Our target is a gamma-butyrobetaine hydroxylase-like N-terminal domain-containing protein from the Telluria group.

Here is its sequence: MSIQSISNHPARGMLEIVLDSGASRTLTHATLREGCRCADCTALRRAGTPLQADGAIRLLAVEPVGAYGVQLVFSDRHDRGIYPWIYLEQLSDRAASGPPLP

And here is our starting antibody Fv, with each chain numbered sequentially: VH: EVQLVESGGGLVQPGGSLRLSCAASGFTFSDYLMNWVRQAPGKGLEWVGEINSKLLSYTTHYAESVKGRFTISRDDSKNSLYLQMNSLKTEDTAVYYCARAAPTGYSYSNPSAHEDPWGQGTTVTVSS VL: DIVMTQTPLSLSVTPGQPASISCKSSQSLDIGDGITALNWVLQKPGQSPQRLIYEASKRDSGVPDRFSGSGSGTDFTLKISRVEAEDVGVYYCMQDLRGLTFGQGTKLEIK

The predicted pose of the binder on its target:
């Protein structure tokens, strides 16, 4: 299954994802911010102090990274995270069905 | 089989305009980011620009050397990619190729995703 | 802009012998999830470019297994285990992370 479209809703703090199936999923901007996998955010997780984003965090920009995915720019000036399309889908699956098991 | 066929090249004077087309077949054109790449005589490959799929609202990006003069567009209903070239310079003389971007997400299982993404090229000559 | 640097720029090889081409990028091409935005492209004399390798190490359909790509981050290698006459042409590395940037090309010739 692949992502067919994405729509950012800044006022609601949500990103909407539509899949090939026509199914619609939403991701809060806080969930996206907490899902950042840049070097700094990875270091925080390894140190046992992962960021917990508050509900006021907002996704300001969605910038393409070739054909591979997007780079997300957040209101806390964090902009180094790359989100491959499959990772965005995985995050949306977790939000729809609860945390996945390993 | 994946095919990309460029057309619309020709001889044009400096300051002139030309519109190139690229006809796509053998894959789901609307799913792919598409590129224009050019090659001046005896030179290497140079990126001209890209246009995203509907997923990213058909956003475009251009090499600095063509920004403001060239416009990339697409018509997914016709499986076609276009390059409008204005204010042409002698430095724009090249063979122009359209190229399909790398596969996205789960498209790896589609056999066409692993096929050659390059067209055959169309020649543009800018000369007085 | 991401700068791509190829070495060598020219390579003369006896048929049946191996060949190796190096490519370095000015920035990491790693995206995450094991994906690396590095491609190898061959242009045979008088022909359009053709992709050999995508995602640093994945061969396109119909590409012989004597071609192999490796590397991650900023350092990449294309190897040809046994060069054949049909392998003559110019080899480009190409990043596709942000736009496309090509190396200057490596011309492969037969001794």

Every structure and binding outcome that follows is a computed prediction, with no experiment behind it.

## Trial 1: Around target Y68

We begin with VH A102S and VL I31L/T36V. VL I31 rests against target Y68, VH A102 grazes target A67 and Y68, and VL T36 has no steady partner.

Per the model, these substitutions probably leave recognition intact. Leucine keeps the Y68 contact, while serine and valine only brush the target, so the interface seems hardly to notice. The starting design remains our baseline, the best so far.

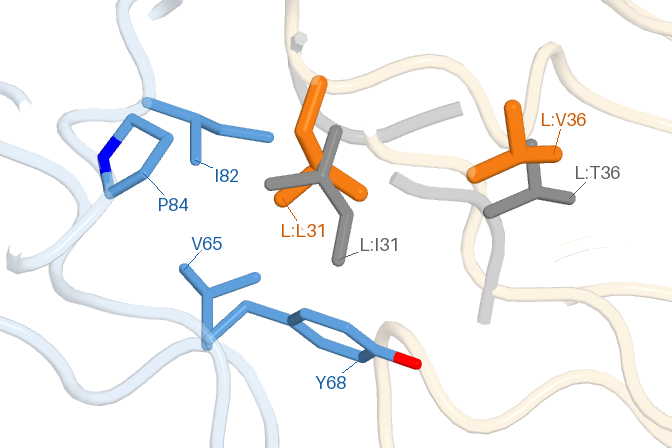
VL I31L/T36V beside target V65, Y68, I82 and P84, with old side chains gray, new ones orange and target residues blue. Throughout, dashed lines are the polar contacts of just the one model drawn; the text goes by what most predictions agree on, which may be fewer bonds.

## Trial 2: Two VH loops

Next comes VH L56G/Y106R. The leucine touches target P64 and W85; the tyrosine, target M1, S2, I86 and E89.

So, variant versus baseline: the variant is predicted to bind tighter. Glycine gives up packing, but arginine hydrogen-bonds to the target's I3 backbone and forms a salt bridge with its D20. VH N52 and T104 also gain hydrogen bonds to the target backbone. These polar contacts may outweigh the lost packing, and we keep both substitutions.

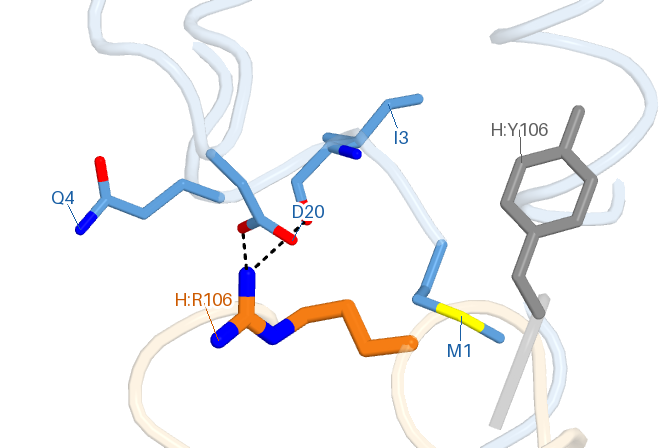
VH Y106R near target M1, I3, Q4 and D20, with the old binder overlaid on the new pose.

## Trial 3: Hydrophobic residues in VL

Now consider VL I31Y/I35M/L97W. Both isoleucines lean on target Y68, the first also reaching I82 and P84. The leucine meets target V65 and pairs backbones with G66.

According to the prediction, this variant binds far worse. No reliable pose emerges, so we can only suspect that the aromatic rings crowd sites suited to aliphatic side chains. The baseline stands.

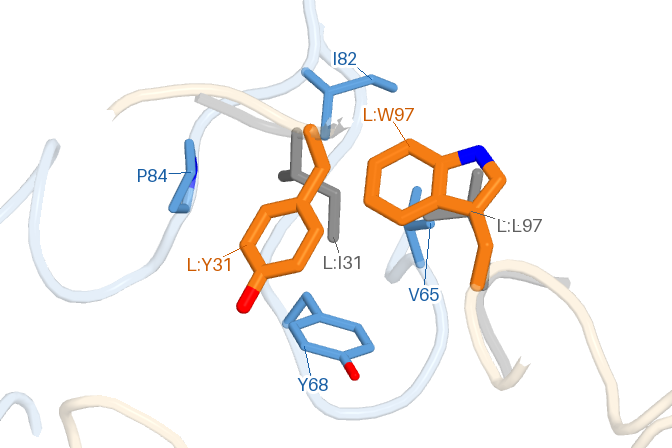
VL I31Y/L97W with target V65, Y68, I82 and P84.

## Trial 4: Redistributing negative charge

Take VH T104E with VL D33Y/A37N. The threonine hydrogen-bonds to the target's A67 backbone, the aspartate forms a salt bridge with target R37, and the alanine touches target Y68.

Here the substitutions sharply lower predicted binding. Tyrosine and asparagine find new hydrogen bonds, but glutamate scarcely engages, and the salt bridges to target R37 and D20 disappear. Those losses plausibly dominate, and we keep nothing.

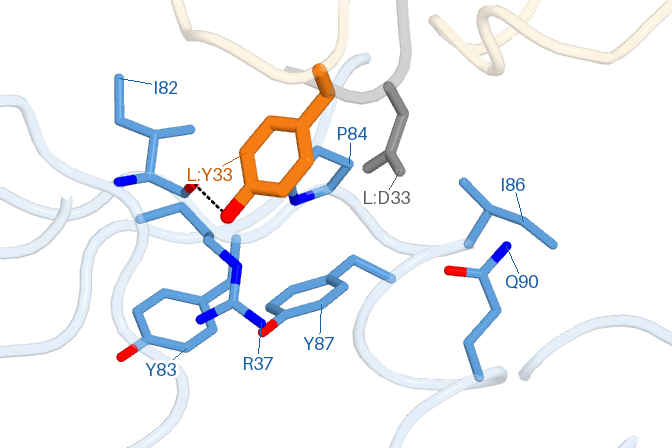
VL D33Y among target R37, I82, P84 and Y87.

## Trial 5: Two rings and a threonine

What about VH S109F with VL D33W/L97T? The serine has no steady contact, the aspartate pairs with target R37, and the leucine meets target V65.

As far as modelled binding goes, this is strongly detrimental, so we drop it. Threonine preserves the leucine's contacts, and phenylalanine grazes target I86. Tryptophan lies against target R37, P84 and Y87 but cannot complement the arginine's charge. That may be the cost, along with lost hydrogen bonds from VH N52 and T104.

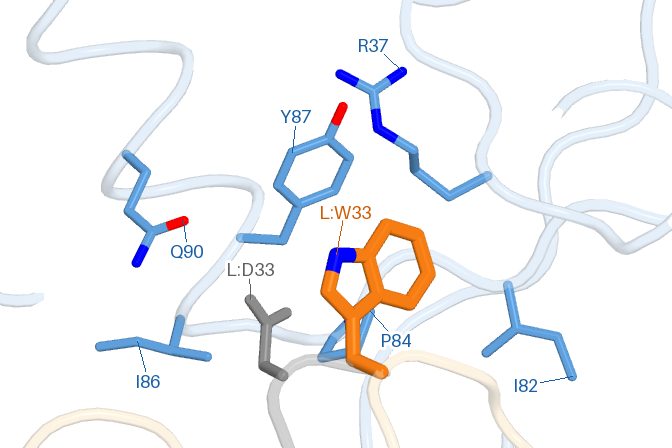
VL D33W beside target R37, P84 and Y87.

## Trial 6: Charges in CDR-H3

We turn to VH G105R/N110D/H114R, at positions with no steady hold on the target.

The variant probably binds better, says the model. VH R105 lies along target W85 and I86, forms a salt bridge with E89 and hydrogen-bonds to the M1 backbone. The other two still make no steady contact, so this arginine is the likeliest contributor, though it isn't tested alone. All three join the baseline.

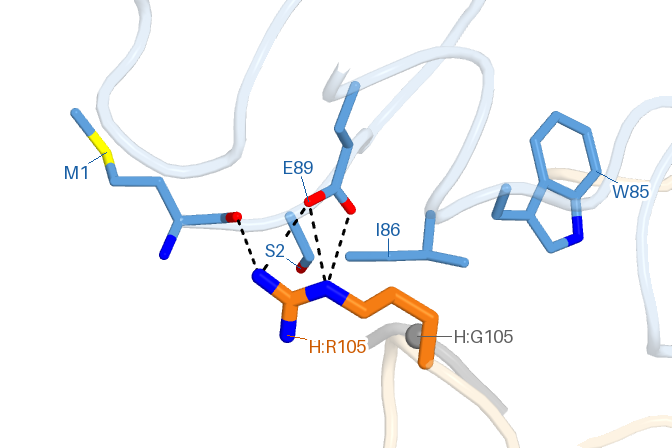
VH G105R with target M1, S2, W85, I86 and E89.

## Trial 7: Neutral replacements

Now we combine VH M34I/R105L/R106L with VL D33G. The methionine has no steady partner; VH R105 pairs with target E89, VH R106 bonds to the target's I3 backbone, and VL D33 pairs with target R37.

Per the model, this probably impairs recognition. VH L105 retains packing against target W85 and I86, but all those polar links vanish, suggesting that hydrophobic contact cannot replace them. We keep the baseline.

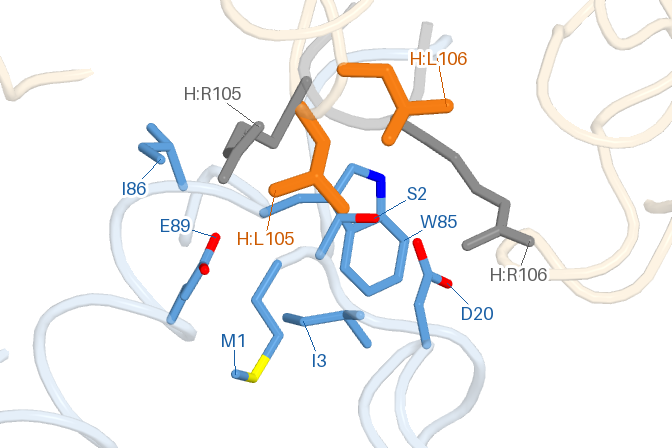
VH R105L/R106L near target S2, I3, W85, I86 and E89.

## Trial 8: Revisiting VH residues

VH G56L/R105G/D110N restores three starting residues. Currently the glycine grazes target P64, the arginine spans target M1, W85, I86 and E89, and the aspartate has no steady contact.

Against the baseline, the variant is predicted to bind more weakly, and we set it aside. Leucine regains target P64 and W85, and the new glycine pairs backbones with target I3. Apparently that doesn't repay losing the arginine and the bond from VH N52 to target G66.

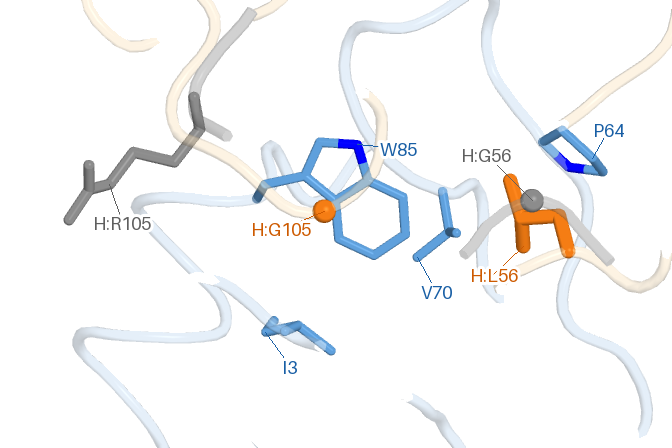
VH G56L/R105G near target I3, P64 and W85, with the old binder overlaid on the new pose.

## Trial 9: Across three loops

Next is VH N52Y/R105Q with VL I35V. The asparagine bonds to the target's G66 backbone, the arginine reaches its M1 and E89, and the isoleucine touches its Y68.

According to the prediction, the variant binds worse than the baseline, which stays. Tyrosine bonds to the target backbone at P64 and G66, and valine keeps Y68. Glutamine, however, retains only target I86, making it our leading suspect.

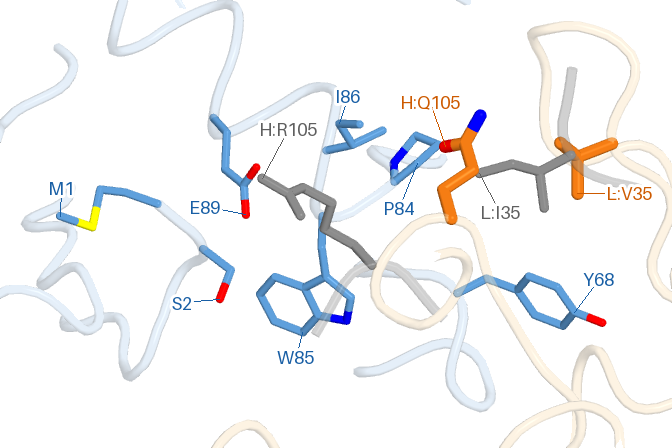
VH R105Q and VL I35V with target M1, Y68, W85, I86 and E89.

## Trial 10: A more hydrophobic surface

Consider VH R105V with VL D33M/A37F/R98Y. In that order, the old residues engage target E89, R37, Y68 and Q71.

Here predicted binding falls steeply, and the baseline holds. We have no trustworthy pose to explain why, though removing polar partners while adding bulk beside target Y68 could well be responsible.

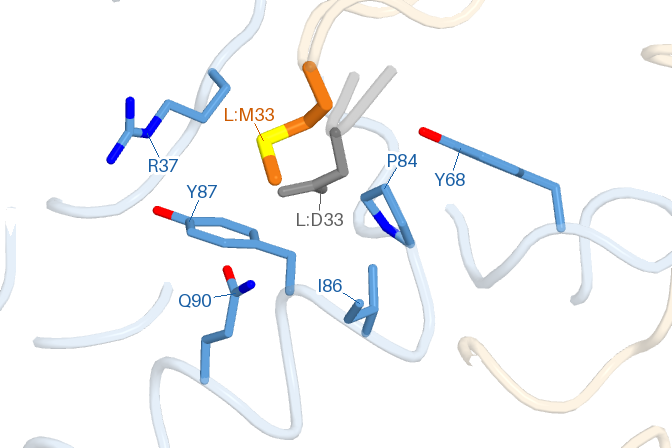
VL D33M near target R37, P84, I86 and Y87.

## Trial 11: Both CDR3 loops

Now take VH T104Y with VL R98M. The threonine sits against target A67 and Y68, and the arginine hydrogen-bonds to target Q71.

For computed binding, the pair is highly detrimental. Tyrosine meets target W85 instead, while VH R105 and R106 lose contacts. Methionine touches target V65 without bonding to Q71. Either substitution could be responsible, and neither stays.

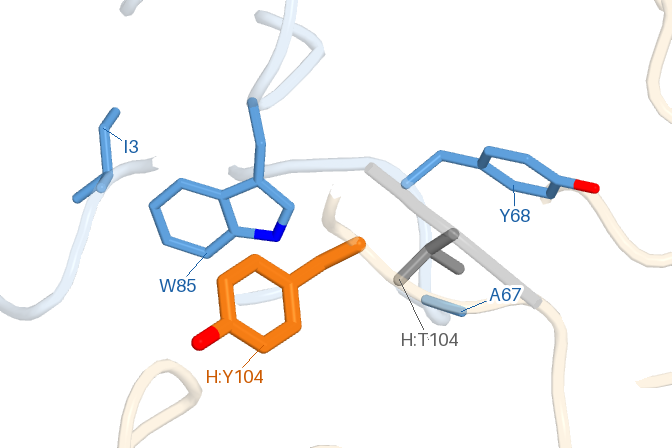
VH T104Y with target I3, A67, Y68 and W85.

## Trial 12: Four VH positions

Next we have VH G56T/A101M/T104M/R105K. Glycine and alanine graze target P64 and A67 respectively, threonine meets target A67 and Y68, and arginine pairs with target E89.

The modelled variant probably binds worse, so we move on without it. VH T56 adds packing, but VH M101 has no steady contact and VH M104 loses target Y68. Lysine rests only on target S2, hinting that positive charge alone cannot stand in for arginine.

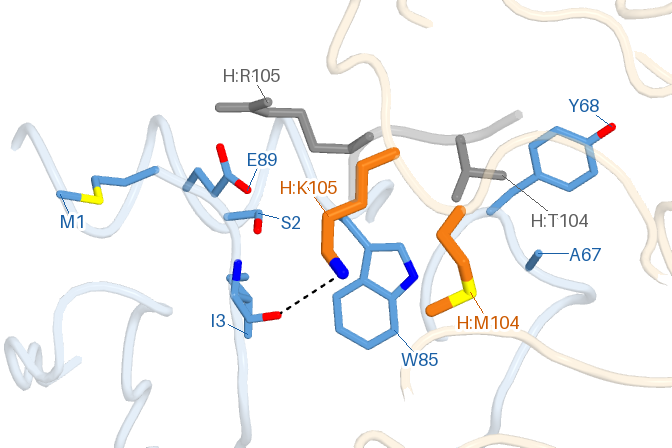
VH T104M/R105K near target S2, A67, Y68 and E89.

## Trial 13: Two hydrogen-bond donors

What about VH N52Q with VL R98I? The old residues bond to the target's G66 backbone and Q71, respectively.

Per the model, this probably impairs recognition severely. Glutamine keeps the G66 bond, whereas isoleucine has no steady contact, and VH R105 loses its bond to target M1. Suspicion again falls on replacing VL R98, although it never changes alone. The baseline is unchanged.

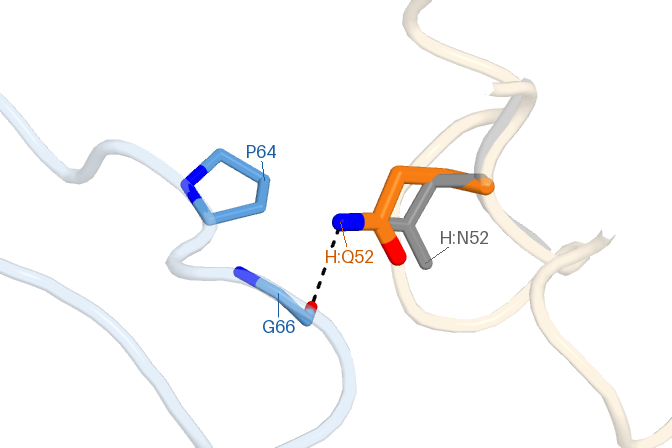
VH N52Q beside target P64 and G66.

## Trial 14: Along CDR-H3 and CDR-L1

We come to VH A102S/P103D/D116M with VL G34F. None of the old residues touches the target consistently.

Set against the baseline, this variant is expected to bind tighter. Phenylalanine settles against target R37, P84 and Y87, a plausible home for a flat ring. The new VH residues make little or no contact but may reshape their loop: VH T104 regains its bond to target A67, and VH R105 switches its backbone partner from target M1 to I3. We carry all four forward.

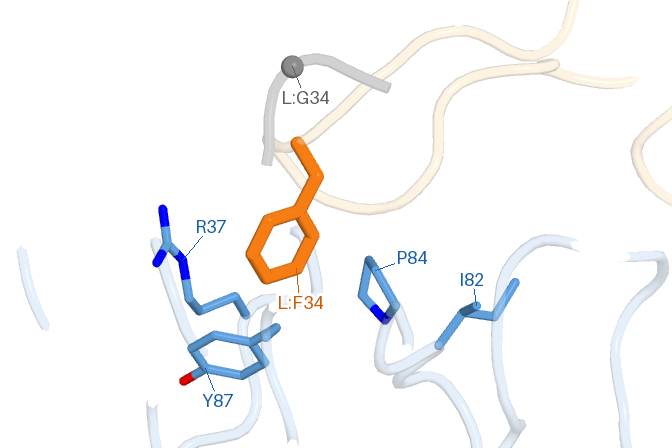
VL G34F near target R37, I82, P84 and Y87, with the old binder overlaid on the new pose.

## Trial 15: Larger side chains in VL

Now comes VL G32Q/F34Y/D96W. Glycine brushes target R37, phenylalanine covers target R37, P84 and Y87, and aspartate hydrogen-bonds to target Y68.

According to the prediction, the variant binds far worse, and we leave it. Glutamine and tyrosine add hydrogen bonds, but tryptophan merely leans on target Y68, and VL I31 loses target I82 and P84. The new contacts seem worth less than the old.

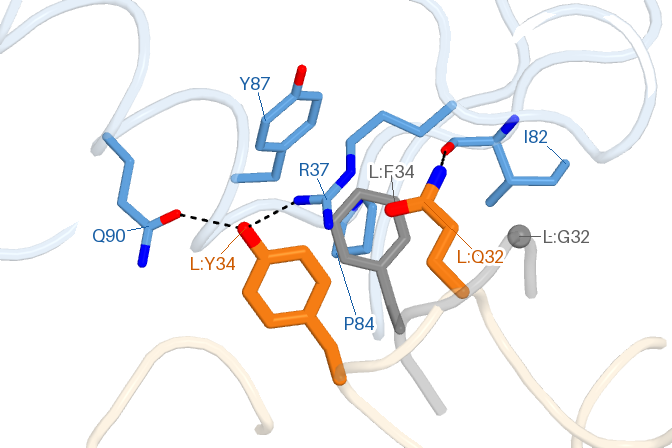
VL G32Q/F34Y with target R37, I82, P84, Y87 and Q90.

## Trial 16: A glycine and a hydroxyl

Take VH L55G with VL F34Y. The leucine lies against target S5 and W85; the phenylalanine, against target R37, P84 and Y87.

Here the pair greatly lowers predicted binding. Tyrosine keeps the ring's contacts, while glycine only skims target Q4 and W85. Lost leucine packing is the simpler explanation, though we cannot clear the tyrosine. We adopt neither.

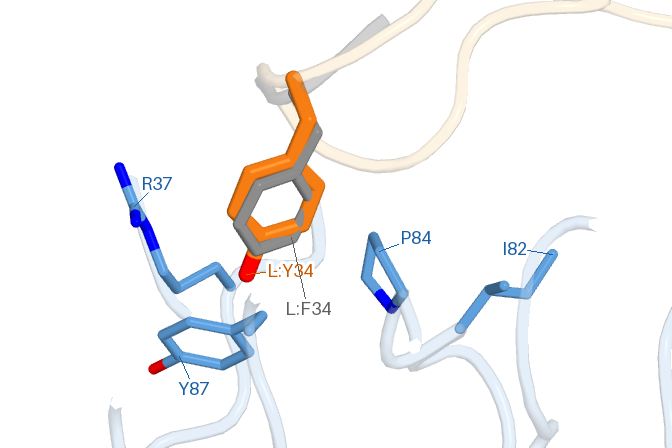
VL F34Y beside target R37, I82, P84 and Y87.

## Trial 17: Revisiting both chains

VH R105G/R106Y and VL F34G bring back starting residues. VH R105 currently engages target S2, I3 and W85, VH R106 grazes target S2, and VL F34 covers target R37, P84 and Y87.

As far as predicted binding goes, this is strongly detrimental. Tyrosine makes broad contact, including hydrogen bonds to target I3 and E89, but neither glycine holds the target. Those vacancies probably outweigh the gain, and the baseline stays.

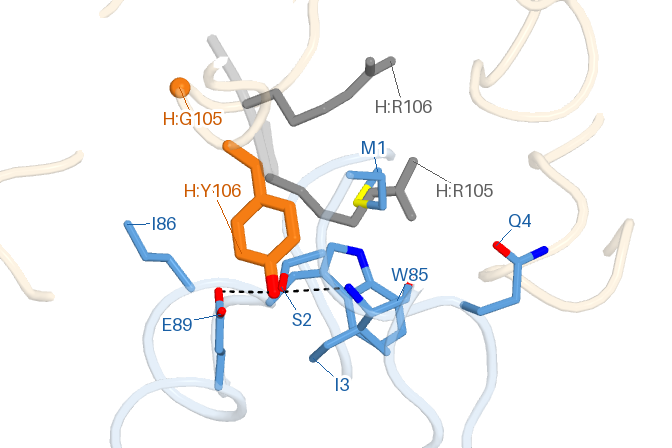
VH R105G/R106Y with target S2, I3, W85, I86 and E89.

## What this target asks for

Our best design, then, comes from trial 14. It carries VH L56G/A102S/P103D/G105R/Y106R/N110D/H114R/D116M and VL G34F, and is predicted to bind far better than the start, with a confidently modelled interface.

Here is its sequence: VH: EVQLVESGGGLVQPGGSLRLSCAASGFTFSDYLMNWVRQAPGKGLEWVGEINSKLGSYTTHYAESVKGRFTISRDDSKNSLYLQMNSLKTEDTAVYYCARASDTRRSYSDPSAREMPWGQGTTVTVSS VL: DIVMTQTPLSLSVTPGQPASISCKSSQSLDIGDFITALNWVLQKPGQSPQRLIYEASKRDSGVPDRFSGSGSGTDFTLKISRVEAEDVGVYYCMQDLRGLTFGQGTKLEIK

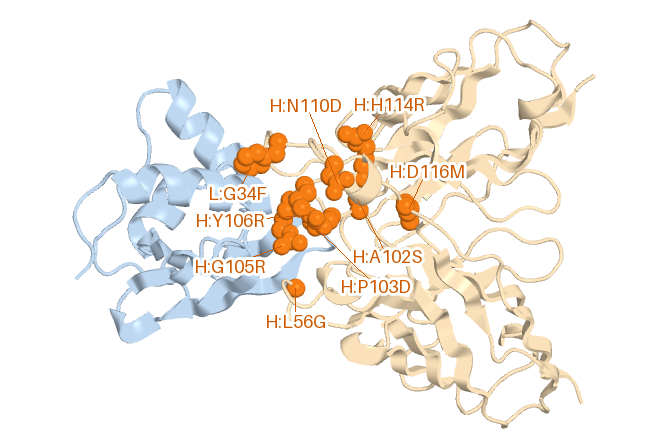
The whole final complex, with the target pale blue, the binder pale orange and side chains that differ from the start as orange spheres.

Because substitutions always arrive together, our lessons about single positions are inferences. The predictions favor surrounding target Y68 with aliphatic side chains at VL 31, 35 and 37 and a hydrogen-bonding aspartate at VL 96. They favor meeting target R37 with aspartate at VL 33 and phenylalanine at VL 34, covering target V65 with leucine at VL 97, and offering target Q71 an arginine at VL 98.

On the other chain, they favor leucine at VH 55 against target W85, and arginine at VH 105, long enough to lie along that ring and bond to the target's N-terminal backbone. Small polar residues, VH N52 and T104, suit the target backbone at G66 and A67.

And what do they steer us away from? Trading the charged residues at VL 33, 96 and 98 for uncharged ones, shortening VH 55 or 105, and adding bulk where the binder already fits around target Y68.